# Designing a minibinder against a Bradyrhizobium protein

The target is a PEPxxWA-CTERM sorting domain-containing protein from Bradyrhizobium.

Target sequence: MNKSRLIALALMVLAFAGVTQRADAMVVTYNLSLTPTDGSPYSGSGLLTLDRPVAASGLDTIAAADITGLTFTIDGHTFGLGIPKFTLVTVQFLNGALYDITSSGFSTDNYVSLFTTAVYSYYDMHTGHGSNGVLTATLAATPAVPEPSTWAMLILGFAAVGFMAYRRRNAPAAA

Starting binder: GKKFDFKKYNEILEEHRKISLEILKDLQGEQKEIFEKNKDNKDKEEVKKEYEEVLKKYIEKLSKERDKTLEELLKLAEAAQ

Backbone model:
Amino acid sequence: MNKSRLIALALMVLAFAGVTQRADAMVVTYNLSLTPTDGSPYSGSGLLTLDRPVAASGLDTIAAADITGLTFTIDGHTFGLGIPKFTLVTVQFLNGALYDITSSGFSTDNYVSLFTTAVYSYYDMHTGHGSNGVLTATLAATPAVPEPSTWAMLILGFAAVGFMAYRRRNAPAAA
Amino acid sequence: GKKFDFKKYNEILEEHRKISLEILKDLQGEQKEIFEKNKDNKDKEEVKKEYEEVLKKYIEKLSKERDKTLEELLKLAEAAQ
């Protein structure tokens, strides 16, 4: 029956298109927090988006091509990729956790600045507002793109299910 | 292996954050000096170059501190086994 083969081919194309769309839409998102430790009330937030998972162990220096977005917002100011006078030097993860985002941003007149590493410094010369503190990242729960360790757990879980199905069939060697 | 000294790891990171914040405070002080000296300077490219030189200097200092701390953390990991 040619209709059954056409349906199977259409399902294969849809599955392939789904994998392609998932790969094109792969987004690993971190919620960034600028938390003052100097008694200042001026906290900040941000987003870091990657198009790949972060390595679960060791040092992972994220290539610029893998960073799809980075923004910070603090005290009504926004800094980030695609915003003038923003410079990103490096993004590093250590053992799956954020270690460092070395960046700098300035307002057009240079009077407002944000600098980050593992820490941050915000200052606005117009108002005298400022804060210094820690930069942290929390992996956002996104159903489309699991974090690297979750990715590894999903792979291990899938392999375990496949192995149990294999054992029931008594098939020889290596899946 | 789970015999990693997480207390020492956190202590190294806390010291790193403290040193990094001191470097950032020094950067902020130099930015303020450039601003005060140039309040009436209409040559915005000259002022921009002065800020860029200061920024380059402090990014280098922060990068060295980051790399030094990474070496300390890696040595701590090696000592665990």

Every structure and outcome here is a computed prediction, not a measurement.

## 1. F35Y

Problem: F35, in the binder's first helix, rests against target Y111 and M125. Is predicted binding better after F35Y, or not?

Solution: Not better; it is about the same, so the starting design remains the parent sequence. Y35 keeps target M125 but loses Y111, suggesting that the latter contact is dispensable.

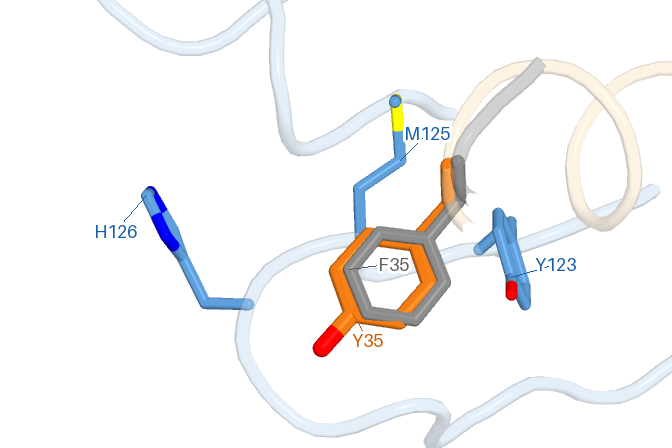
F35Y near target Y123, M125 and H126, with the old binder overlaid on the new pose (old side chain gray, new orange, target blue). The close-ups each come from a single predicted structure, whose polar contacts are dashed; a bond that most other predictions lack is treated as absent in the text.

## 2. L70F

Problem: L70, in the binder's second helix, touches target L59 and Y99. Which direction does predicted affinity move with L70F?

Solution: Downward, so leucine stays. F70 keeps target L59 but trades packing against Y99 for a hydrogen bond from its own backbone. Binder I34 and F35 gain contacts, while R66 loses its hydrogen bond to target T102. The bulkier ring may shift how the binder sits.

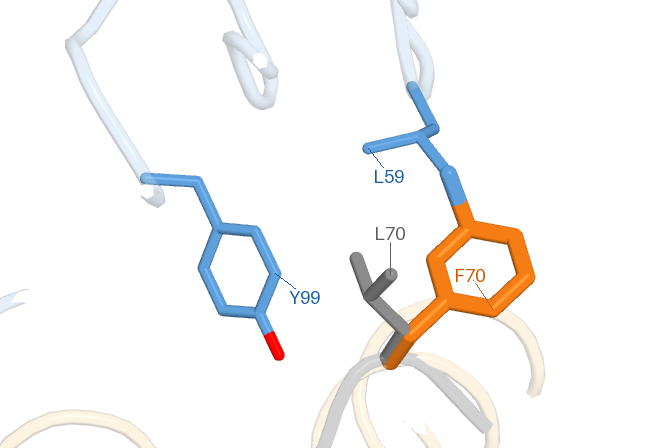
L70F beside target L59 and Y99, with the old binder overlaid.

## 3. L24K

Problem: Binder L24, in the first helix, lies across target strand residues F115, V119, Y120 and S121. Would the binder bind better or worse after L24K?

Solution: Far worse, by prediction, and the change is discarded. The variant cannot be placed reliably on the target, so its contacts are unknown. Burying a charge against this largely nonpolar patch is the likely cost.

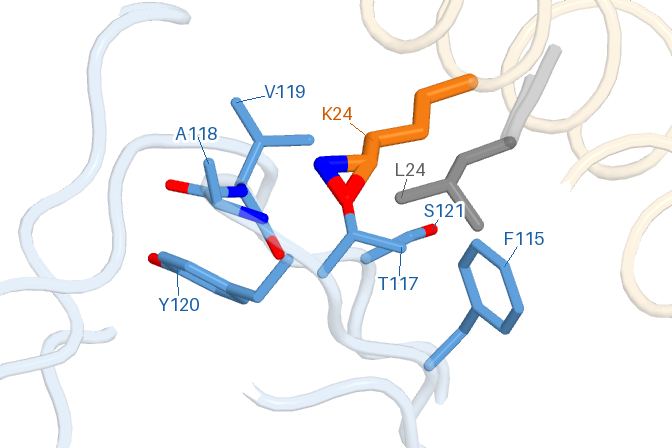
L24K with target F115, T117, A118, V119, Y120 and S121.

## 4. L13Y

Problem: L13, in the binder's first helix, leans on target Y99. Would you keep the L13Y variant or drop it?

Solution: Keep it; predicted binding improves, and this becomes the parent sequence. Y13 still meets target Y99, reaches A118 and hydrogen-bonds to the Y99 backbone. Binder R17 also gains target V134 and a hydrogen bond to the L135 backbone. Tyrosine probably suits a site offering both a packing surface and a partner for its hydroxyl.

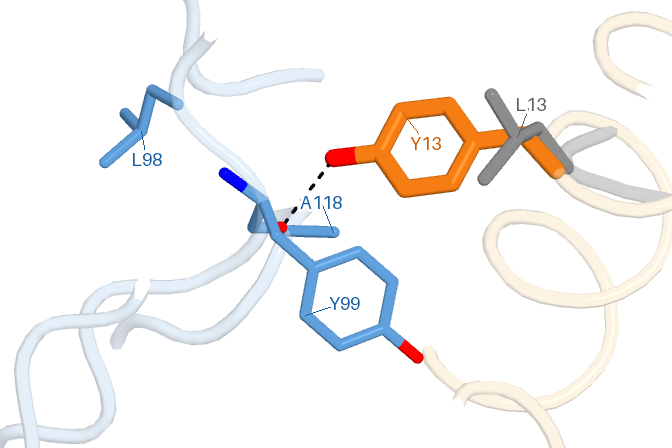
L13Y beside target L98, Y99 and A118.

## 5. L27V

Problem: Binder L27, in the first helix, contacts target F115. What is the call on L27V: keep, cut, or indifferent?

Solution: Cut; modelled binding worsens. V27 still touches target F115, so the contacts do not explain the decline. Valine's shorter reach or weaker preference for helices may contribute.

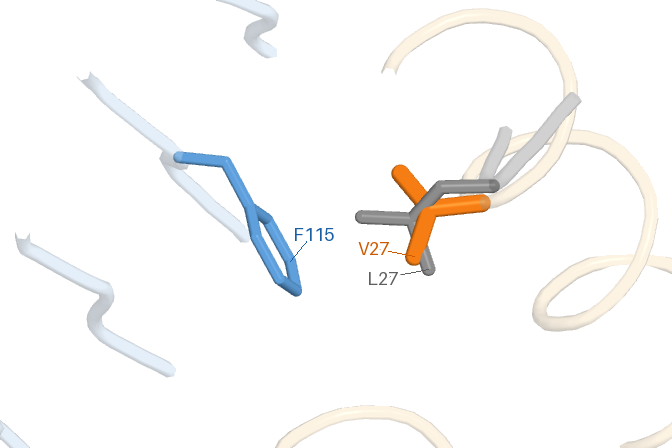
L27V next to target F115.

## 6. K48F

Problem: K48, in the binder's second helix, sits near another positive charge, target K85. Is the K48F variant predicted to bind more strongly?

Solution: Yes, it appears to, and K48F joins L13Y in the parent sequence. F48 settles against target F106 and N110. The change plausibly both relieves charge repulsion and adds aromatic packing.

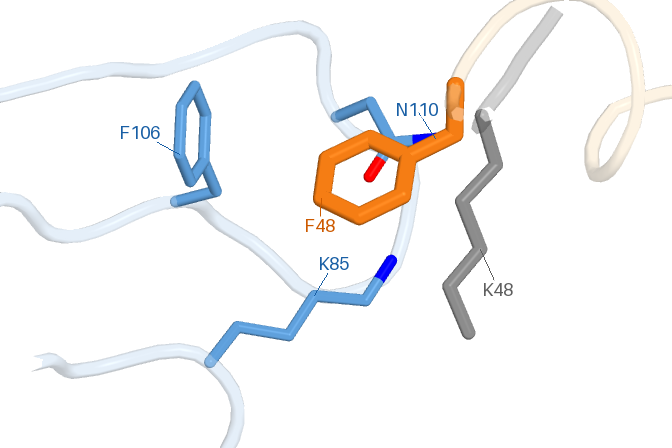
K48F among target K85, F106 and N110.

## 7. F35R

Problem: Binder F35 still lies against target loop residues Y111 and M125. Is predicted binding better after F35R, or not?

Solution: It is worse, so phenylalanine stays. R35 touches target Y123, M125, T127 and G128 and hydrogen-bonds to the backbone of M125, H126 and T127. Other first-helix contacts appear too, but binder F48, L62 and R66 lose target F106, T117 and T90, respectively. Those losses, or the cost of stripping water from arginine, may outweigh the gains.

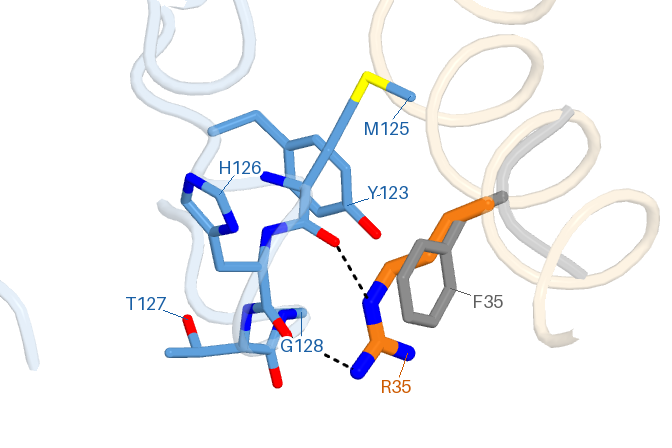
F35R with target Y123, M125, H126, T127 and G128, with the old binder overlaid.

## 8. T69S

Problem: T69, in the binder's second helix, only grazes target Y99. Which direction does computed affinity move with T69S?

Solution: Downward, and threonine is retained. S69 makes similarly faint contact with target Y99, leaving no clear explanation at the interface for why losing a methyl group matters.

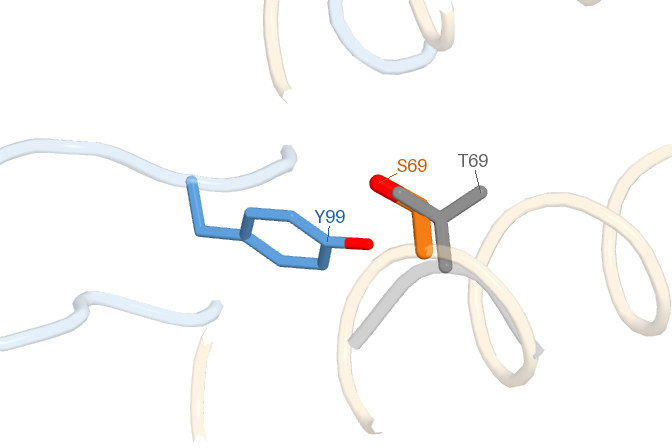
T69S near target Y99.

## 9. I59Q

Problem: Binder I59, in the second helix, brushes target V89. Would the binder bind better or worse after I59Q?

Solution: Neither; predicted binding is similar, and the parent sequence stands. Q59 skims target V89 and S104. Such light contact may explain why a polar side chain is tolerated.

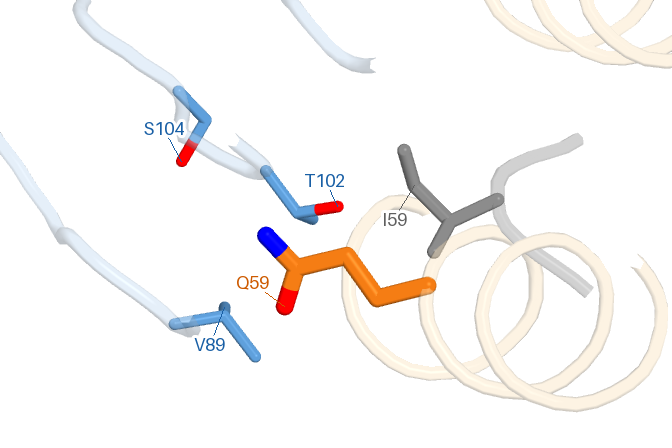
I59Q near target V89, T102 and S104.

## 10. L70H

Problem: Binder L70 now nestles among target L59, L94 and Y99, with its backbone hydrogen-bonded to Y99. Would you keep the L70H variant or drop it?

Solution: Drop it; predicted binding suffers badly. H70 retains only target L59. Despite some gains elsewhere, binder R17 loses a hydrogen bond to the target A118 backbone, and binder F35 and R66 lose packing contacts. Together with L70F, this suggests that rings fit the site poorly, especially a polar one.

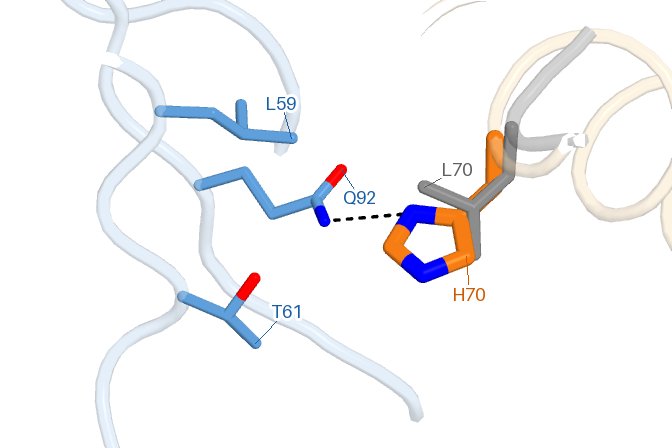
L70H near target L59, T61 and Q92, with the old binder overlaid.

## 11. F48A

Problem: Binder F48 presses against target F106 and N110. What is the call on F48A: keep, cut, or indifferent?

Solution: Cut; computed binding worsens. A48 keeps target N110 but no longer reaches F106. Contacts also reshuffle along the binder's first helix, where L27 loses target F115. Alanine is uncharged too, so the phenylalanine ring seems to offer something beyond relief from repulsion.

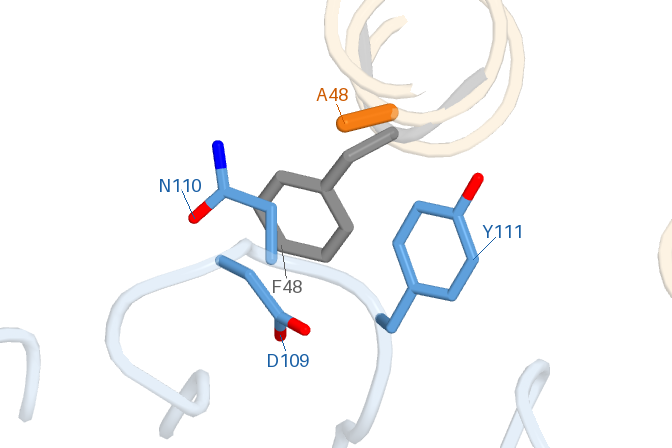
F48A near target D109, N110 and Y111, with the old binder overlaid.

## 12. L55V

Problem: L55, in the binder's second helix, meets target F106 and F115. Is the L55V variant predicted to bind more strongly?

Solution: Yes, it appears to, and L55V enters the parent sequence. V55 keeps both aromatic partners, while binder I59 gains contact with target T102. The smaller side chain may let the helix settle closer to the target's strands.

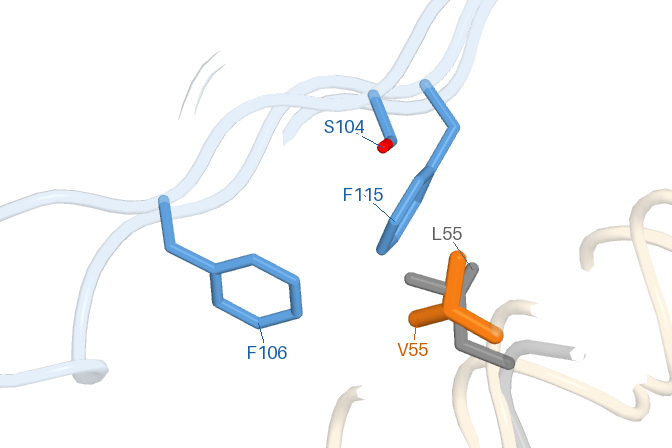
L55V beside target S104, F106 and F115.

## 13. L62I

Problem: Binder L62, in the second helix, rests on target T117. Is predicted binding better after L62I, or not?

Solution: Not better; it is essentially unchanged, so leucine stays. I62 keeps target T117, though binder I59 loses target T102. That contact alone is therefore unlikely to explain the benefit of L55V.

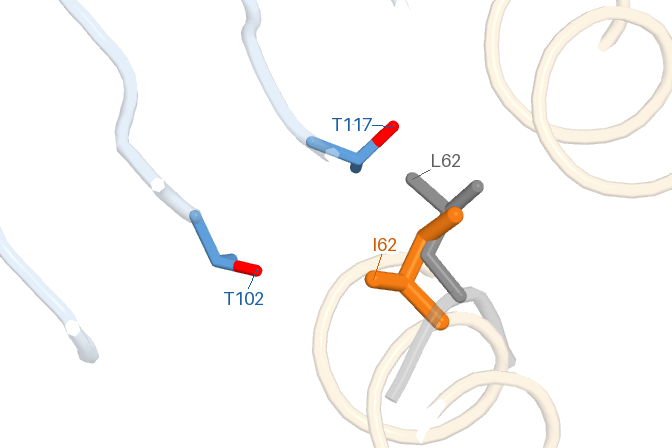
L62I near target T102 and T117.

## 14. N10K

Problem: N10, in the binder's first helix, lightly touches target N2 and K3. Which direction does modelled affinity move with N10K?

Solution: Nowhere much, and the parent sequence stands. K10 has no consistent target partner, and binder Q28 loses its hydrogen bond to target S121. Neither loss appears decisive.

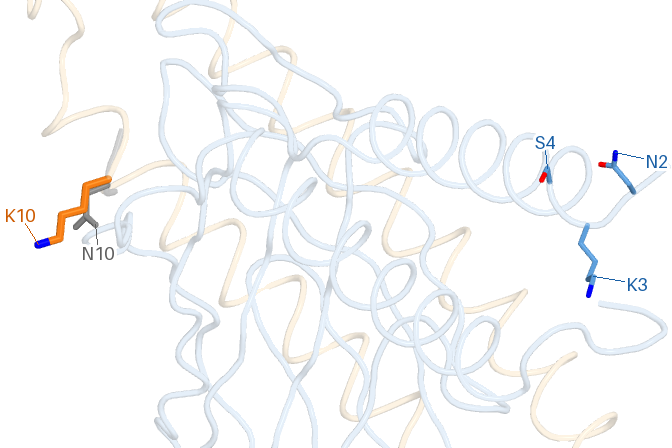
N10K with target N2, K3 and S4.

## 15. L21I

Problem: Binder L21, in the first helix, sits against target V119 and N132. Would the binder bind better or worse after L21I?

Solution: Neither; binding is expected to be similar, so leucine remains. I21 keeps both partners and adds target G133. The two equally sized nonpolar side chains seem to do the same job.

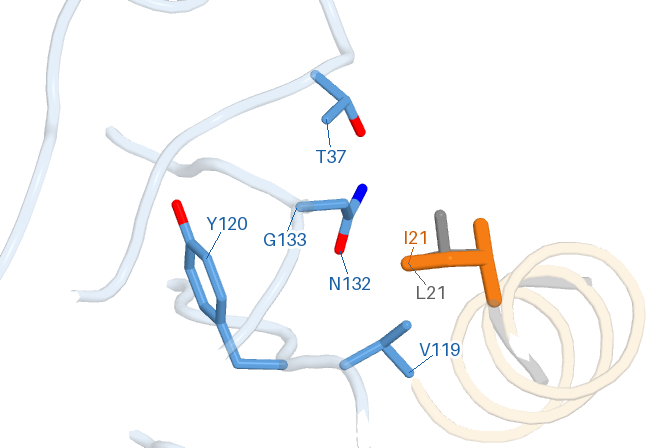
L21I among target T37, V119, Y120, N132 and G133.

## 16. Y51W

Problem: Y51, in the binder's second helix, contacts target F106 and N110. Would you keep the Y51W variant or drop it?

Solution: Either way; predicted binding hardly shifts, and the parent sequence keeps tyrosine. W51 holds target F106 and exchanges N110 for G105 and F115, apparently an even trade.

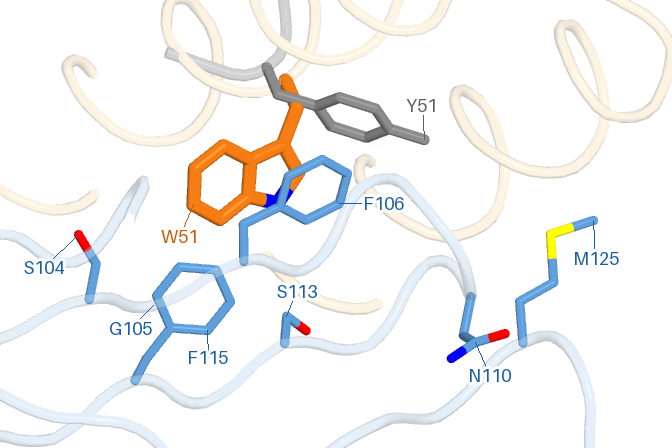
Y51W with target S104, G105, F106, N110, S113, F115 and M125.

## The resulting design

The best design carries L13Y, K48F and L55V. Its predicted binding is far better than that of the starting design, and its interface is modelled with confidence.

Final sequence: GKKFDFKKYNEIYEEHRKISLEILKDLQGEQKEIFEKNKDNKDKEEVFKEYEEVVKKYIEKLSKERDKTLEELLKLAEAAQ

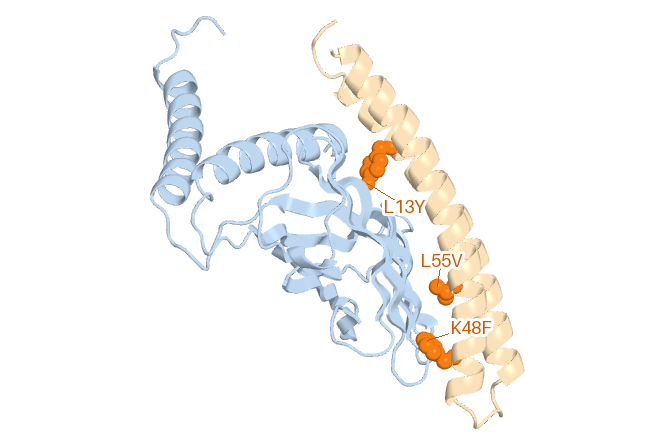
The final complex, with the target pale blue, the binder pale orange and the side chains from L13Y, K48F and L55V as orange spheres.

## What does this target want from a binder?

The predictions favor two helices presenting mostly nonpolar side chains to the target's strands and nearby loops. On the binder's first helix, they favor tyrosine at 13 to pack and hydrogen-bond at target Y99, leucine at 24 against target V119, Y120 and S121, and leucine at 27 against target F115. Binder position 35 accepts phenylalanine or tyrosine beside target M125.

On the second helix, they favor phenylalanine at 48 against target F106 and N110, a compact valine at 55 against target F106 and F115, and leucine at 70 among target L59, L94 and Y99. Binder R66 supplies a salt bridge to target D100 and hydrogen bonds to Y99 and T102, though no variant tests it. Binder positions 10, 21, 51, 59 and 62 each tolerate the one alternative tried.

The predictions argue against positive charge at binder positions 24, 35 and 48, against phenylalanine or histidine at 70, and against trimming L27, F48 or T69. The largest predicted losses come from replacing the leucines at 24 and 70 with charged or polar side chains.